Student: The target is the small subunit of a phage terminase from Bacillota.

Target sequence: MEIKEDLLDQLVRNGTTGKYYIDLVDKYMDFWDLENELIADIKKRGAIVEYNNGGGQKGQKKNDSIDQRIKVNAQMLKILDSLGIKPVGDDSGDDEDEL

Starting binder: SLIEELSATLAELDALLEANKDEVDPPVIRWIKKAKKLAKKAAKGGKKKRRKLARKIVKNLKNAYRKYKAKGGKPEIKVKMAQGIIEAEELANQ

Folding the sequences together gives this model.
């Protein structure tokens, strides 16, 4: 809720209009929840996991959640770009640019 | 329709404010109830009248939002206020 509140507040401040952008914020929140689930899975199982190919064969592979997390994060950044919202922190480097 | 969505958003917002009215400054409640009345009037009007009334709705919602945020406010209520502003501005720009 706190992240959703901040995103919508930025839309209001920027004068962004349209239900489309409200729906994008909701989509971002869904990806936010998914990324948190993937992070938790990586912490629980680690970077290398066992798998079974069927038929009783076992092996080890990279935890699929690592690659899925990277893809989810990339989509989240695309949504922020579509909303016209700049990342907080180093993007406030207007001080650096003004120097 | 956009006016129906805005009316629903304002109805939910009014209900949230009523449930929390002991924690909400009276002007905030008055601005939201005024926005609701304006939305009902806009729903009965033509396109030109809707745009004019939508601008008044935006003003009332922004006043409520600014006042309510100044005290921190509950995230759920702030989200509904922001949603209402975005919807009302879209209506005003049709």
């Amino acid at each position: 809720m706190e992240i959703k509140e901040d995103l919508l507040d930025q839309l209001v401040r920027n004068g962004t209009t349209g239900k489309y952008y409200i729906d994008l914020v909701d989509k971002y929140m869904d990806f936010w929840d998914l990324e948190n689930e993937l992070i938790a899975d990586i912490k629980k199982r680690g970077a290398i996991v066992e798998y079974n190919n069927g038929g009783g064969q076992k092996g080890q592979k990279k935890n699929d959640s690592i690659d899925q997390r990277i893809k989810v994060n990339a989509q989240m950044l695309k949504i922020l770009d579509s909303l016209g919202i700049k990342p907080v922190g180093d993007d406030s480097g207007d001080d650096e640019d003004e120097l | 329709s956009l006016i129906e969505e805005l009316s629903a958003t304002l109805a939910e917002l009014d209900a949230l404010l009523e449930a929390n009215k002991d924690e909400v400054d009276p002007p905030v409640i008055r601005w939201i109830k005024k926005a609701k009345k304006l939305a009902k009037k806009a729903a009965k009007g033509g396109k030109k009248k809707r745009r004019k009334l939508a601008r008044k709705i935006v003003k009332n919602l922004k006043n409520a939002y600014r006042k309510y945020k100044a005290k921190g406010g509950k995230p759920e209520i702030k989200v509904k206020m922001a949603q209402g502003i975005i919807e009302a501005e879209e209506l005003a720009n049709q």

Tutor: Every structure and every effect on binding here is a computed prediction, not a measurement.

Student: What does Glu89Thr do in the binder's fourth helix?

Tutor: Predicted binding stays about the same, so the starting design is kept. Glutamate rests against the target's Thr17, in a loop, and threonine does likewise. That contact appears to need neither a long side chain nor a negative charge.

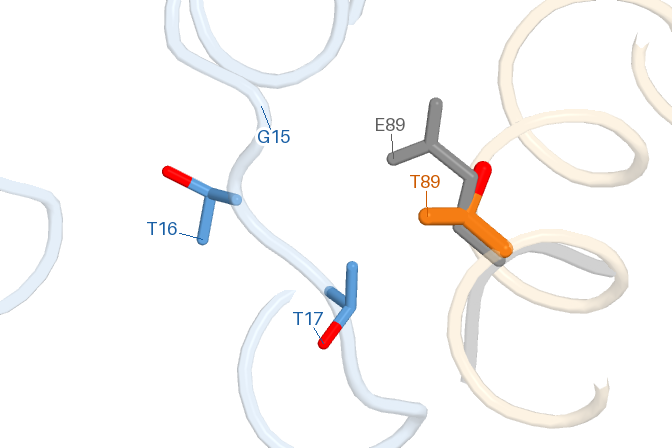
Glu89Thr beside target Gly15, Thr16 and Thr17, with the old side chain in gray, the new one in orange and target residues in blue. Only one of the repeated predictions is pictured each time, with dashes for its possible hydrogen bonds; the text goes by what most predictions agree on, which may be fewer bonds.

Student: And Ile85Val, in the same helix?

Tutor: It comes out level in the prediction and is not carried forward. Both side chains make a hydrophobic contact with the target's Val12. Valine is a carbon smaller but branches in the same way, which seems to be enough.

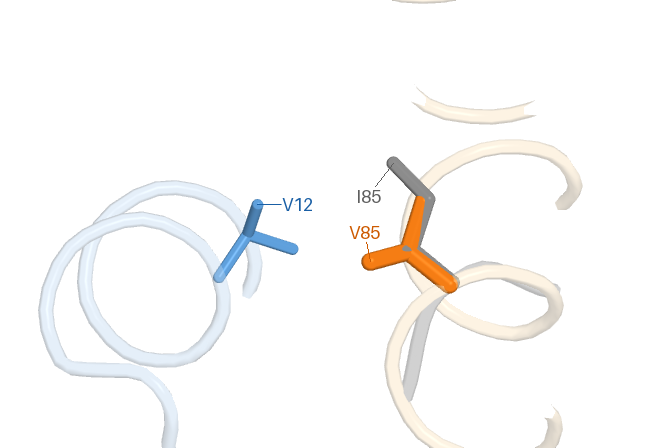
Ile85Val next to the target's Val12.

Student: What about Ile85Phe?

Tutor: This mutant is a far poorer predicted binder. Isoleucine lies against the target's Val12, but with phenylalanine the binder has no reliable placement, so there are no new contacts to interpret. Since valine is tolerated, the likely trouble is an aromatic ring too bulky for the space.

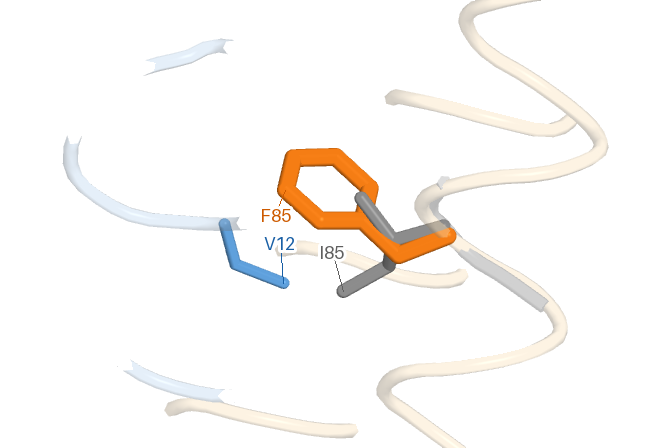
Ile85Phe laid onto the earlier design's pose, with target Val12.

Student: How does Gln83Glu fare, also in helix 4?

Tutor: The modelled interface improves, making this the best design so far. Glutamine touches the target's Ile22. Glutamate, nearly the same shape, keeps that contact, reaches target Leu8 and forms a salt bridge with target Lys4. It also sits near the target's negatively charged Asp26, but the gains presumably outweigh that repulsion.

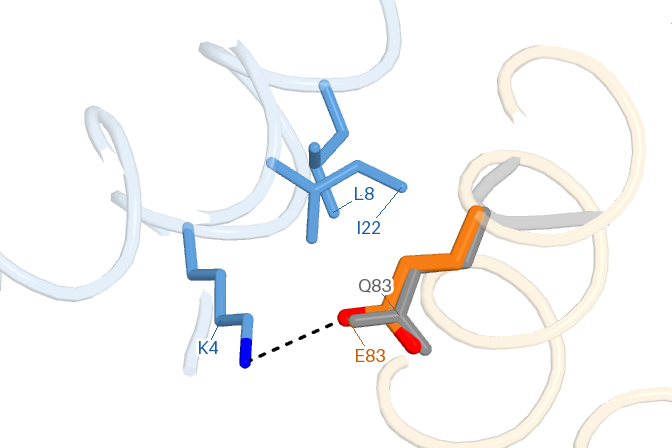
Gln83Glu among target Lys4, Leu8 and Ile22.

Student: With Glu83 in place, what happens with Glu90Met, near the end of that helix?

Tutor: It is predicted to bind much worse, so Glu90 stays. The glutamate lies against the target's Gly18 and hydrogen-bonds to the backbone of target Lys19. The mutant yields no trustworthy arrangement of the complex. Methionine is a poor hydrogen-bond partner and may offer nothing in exchange at this loop, though that is only an inference.

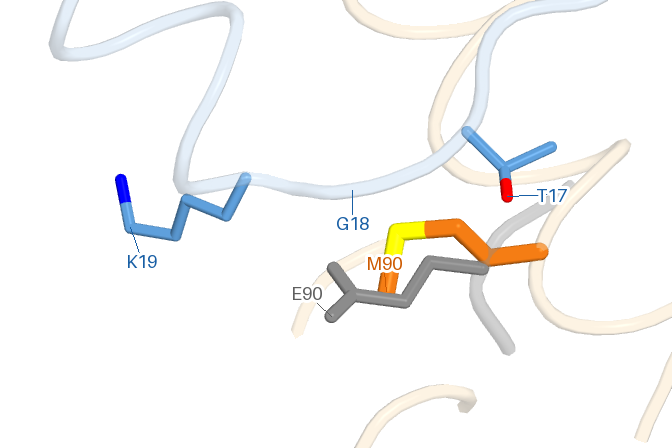
Glu90Met with target Thr17, Gly18 and Lys19.

Student: What does Glu89Gly do?

Tutor: It comes out ahead in the prediction and becomes the best design so far. Where glutamate leans on the target's Thr17, glycine only grazes it, and the binder's Asn93 gains a hydrogen bond to that threonine. Removing the side chain may let the helix end settle against the loop, which threonine at 89 would not allow. The mutant does not separate the extra room from the new bond.

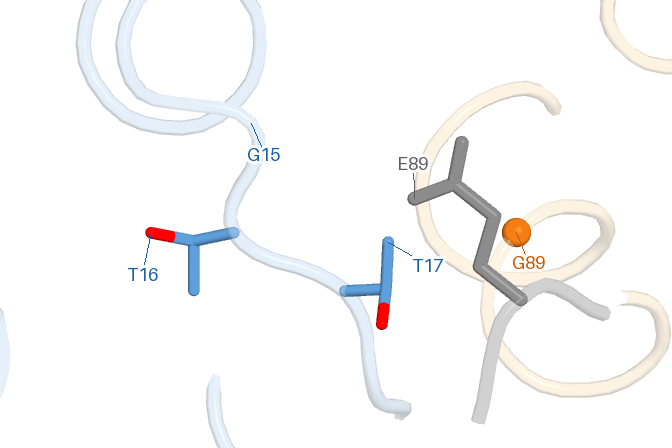
Glu89Gly beside target Gly15, Thr16 and Thr17.

Student: And Val79Ala, earlier in helix 4?

Tutor: The modelled interaction is about as strong as before, and valine is retained. Valine touches the target's Met1, Lys4, Glu5 and Leu8, whereas alanine reaches only Glu5. The lost contacts apparently contribute little, so a residue with many neighbours need not be an essential one.

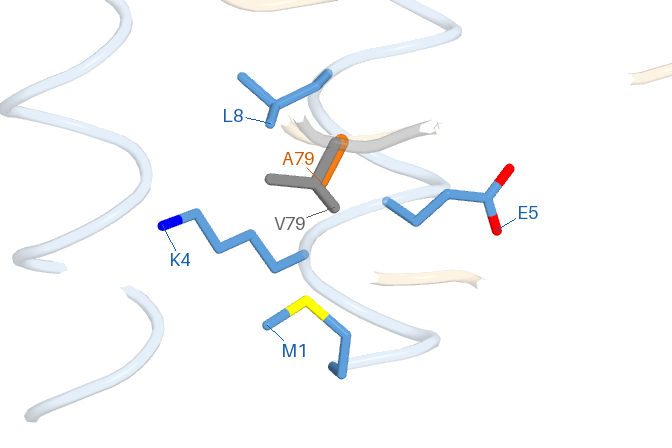
Val79Ala with target Met1, Lys4, Glu5 and Leu8.

Student: What about Asn93Ser, at the far end of the helix?

Tutor: Predicted binding hardly moves, and Asn93 stays. The shorter serine loses the hydrogen bond to the target's Thr17 and makes only glancing contact. This suggests that the bond is dispensable, and is unlikely to be the whole reason Gly89 helps.

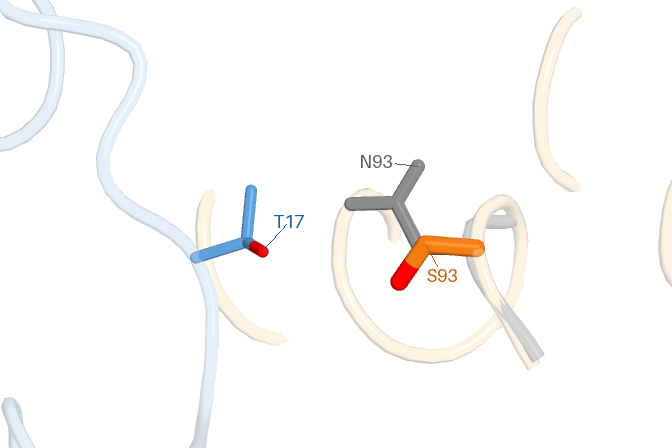
Asn93Ser near the target's Thr17.

Student: How does Ile85Val behave now that the binder has Glu83 and Gly89?

Tutor: Again it is neither a better nor a poorer predicted binder, so isoleucine remains. Either residue still meets the target's Val12, and the tolerance for a slightly smaller branched side chain holds in both settings.

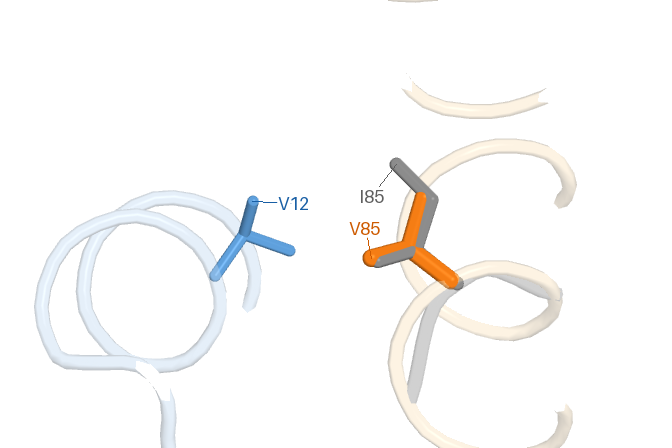
Ile85Val and the target's Val12.

Student: What comes of Glu87Met, in helix 4?

Tutor: The modelled interaction gets stronger, and this is now the best design so far. Glutamate contacts the target's Ile22, while methionine lies against target Lys19 instead. Lysine has a long hydrocarbon stem below its charged tip, which can suit a flexible, nonpolar partner. Removing a negative charge near the binder's Glu83 and an acidic target might also help.

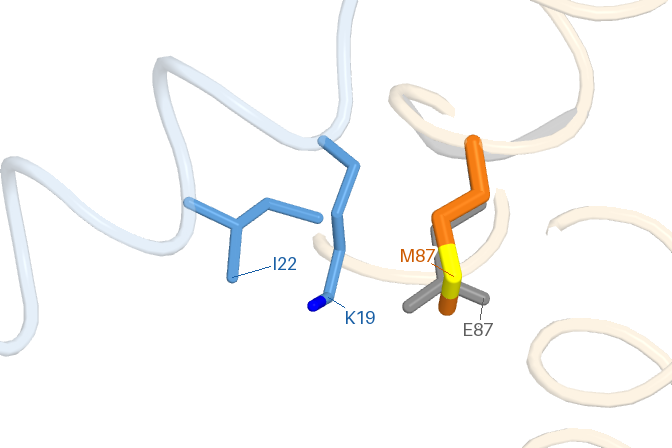
Glu87Met with target Lys19 and Ile22.

Student: And Glu5Asp, in the binder's first helix?

Tutor: It ties with the best design so far in the prediction and is not adopted. In that design the binder's Glu5 forms a salt bridge with the target's Lys19. Aspartate keeps the bridge and also nestles against the lysine, so either acid seems able to reach.

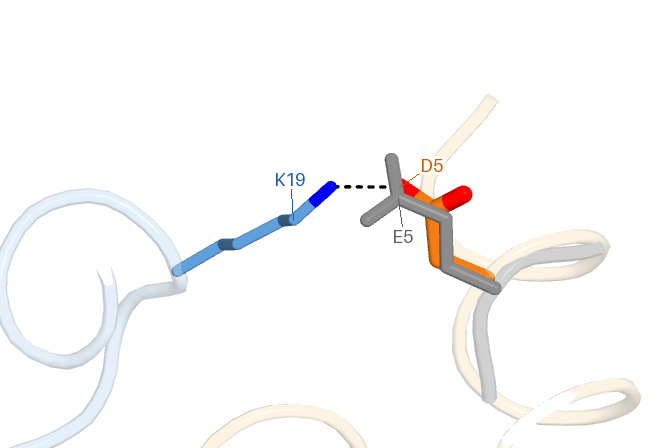
The binder's Glu5Asp beside target Lys19.

Student: What does Val79Thr do?

Tutor: It is predicted to bind about equally well, and Val79 stays. Valine here touches the target's Lys4, Glu5 and Leu8. Threonine, similar in shape but bearing a hydroxyl, keeps Lys4 and Leu8. Together with the alanine mutant, this points to a position that accepts various small side chains.

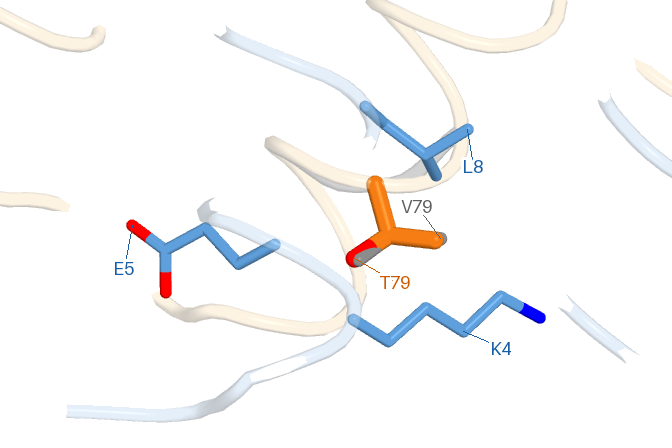
Val79Thr with target Lys4, Glu5 and Leu8.

Student: How about Ala82Ile, one turn along?

Tutor: The modelled interface deteriorates sharply, so alanine is kept. Alanine sits against the target's Leu8, and isoleucine extends to target Asp9 and Val12 as well. Elsewhere, though, the binder's Tyr65 loses its contact with target Val12, and its Met87 comes off target Lys19. The larger side chain probably wedges the helices apart, gaining local contacts at the expense of the overall fit.

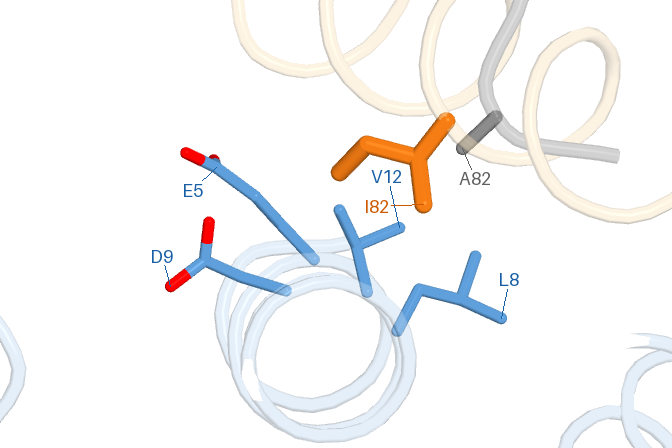
Ala82Ile among target Glu5, Leu8, Asp9 and Val12.

Student: What happens with Leu53Ala, in helix 3?

Tutor: There is no appreciable change in predicted binding, and leucine stays. Neither residue makes a lasting contact with the target, which fits that outcome. Whether the binder's own stability would change is a separate question.

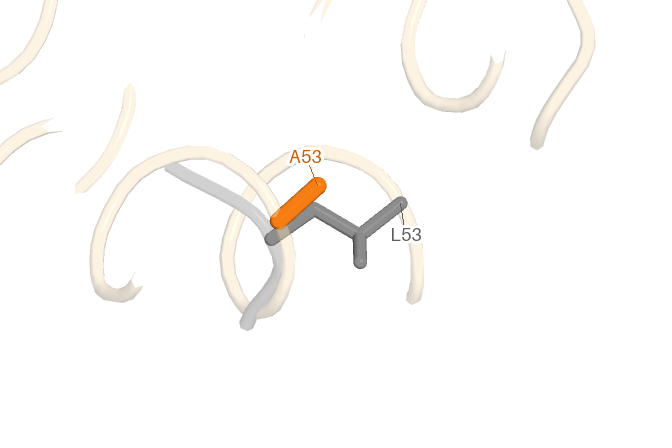
Leu53Ala, with no target residue close enough to draw.

Student: And Asn93Asp?

Tutor: The modelled interface holds steady, so Asn93 remains. Aspartate has much the same shape as asparagine and preserves the hydrogen bond to the target's Thr17. The added charge brings no evident benefit or cost.

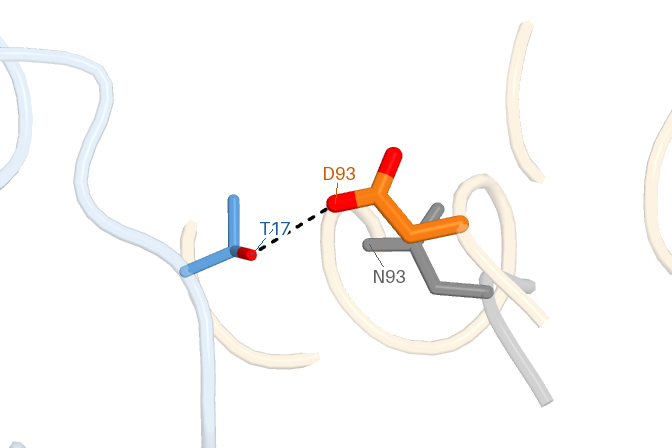
Asn93Asp next to target Thr17.

Student: How does Glu90Tyr compare?

Tutor: It comes out about even in the prediction and is not taken forward. Tyrosine gives up glutamate's hydrogen bond to the backbone of target Lys19 and lies across target Thr17 and Gly18. The binder also loses the contact of Met87 with Lys19 and the bond from Asn93 to Thr17. So the backbone bond is not indispensable. Perhaps a flat ring against the loop compensates as methionine cannot, although the methionine mutant also lacks Gly89 and Met87, which clouds the comparison.

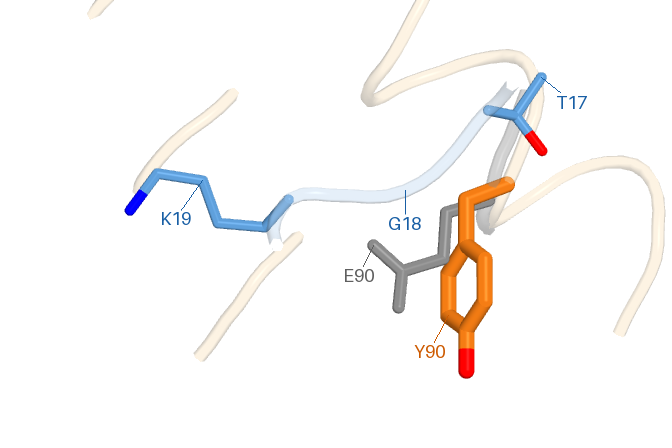
Glu90Tyr with target Thr17, Gly18 and Lys19.

Student: What about Ala11Glu, in the binder's first helix?

Tutor: Predicted binding is essentially unchanged, and alanine is kept. Neither side chain engages the target consistently, so the new charge probably lies too far away to matter.

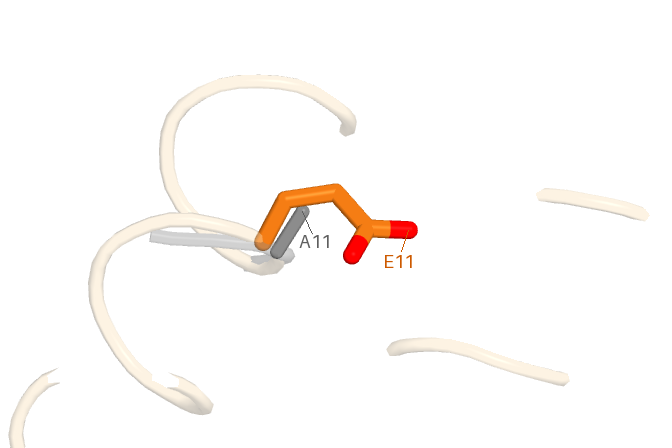
Ala11Glu, with no target residue near enough to show.

Student: Which design is best overall?

Tutor: The one carrying Gln83Glu + Glu87Met + Glu89Gly. It is a far better predicted binder than the starting design, and its interface is modelled with confidence.

Its sequence is: SLIEELSATLAELDALLEANKDEVDPPVIRWIKKAKKLAKKAAKGGKKKRRKLARKIVKNLKNAYRKYKAKGGKPEIKVKMAEGIIMAGELANQ

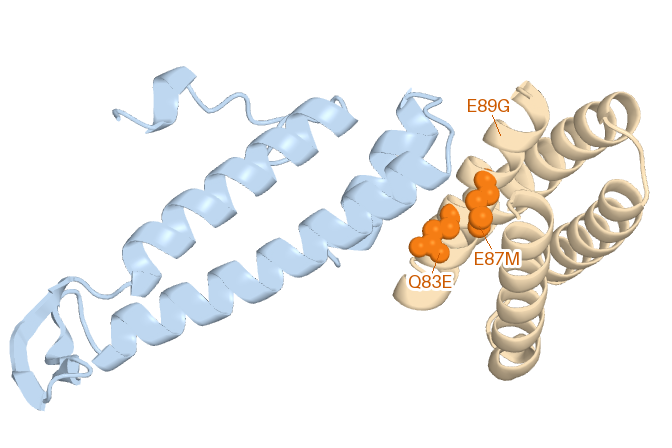
The whole final complex, with the target in pale blue, the binder in pale orange and the side chains that differ from the start as orange spheres.

Student: So what does this target want from a binder?

Tutor: The predictions favor a helix lying closely along the target's hydrophobic Leu8, Leu11, Val12 and Ile22 and its loop at Thr17 and Gly18. The binder's Ile86 sits at the centre of that surface, though no mutant tests it. Beside it, they favor a small residue at binder position 82 and isoleucine or valine at 85.

Around this core, they favor glutamate at 83 to pair with target Lys4, methionine at 87 against target Lys19, and glycine at 89 by the loop. Position 90 does about equally well with a glutamate bonded to the target's backbone or a tyrosine covering the loop. The modelled complex also pairs binder Tyr65 and Lys69 with target Asp9, and binder Lys78 with target Glu5, but their importance is untested. Either acid serves at binder position 5, opposite target Lys19, and positions 79 and 93 tolerate the modest changes tried.

What the predictions disfavor is methionine at 90 and extra bulk where the helices meet, as with isoleucine at 82 or phenylalanine at 85.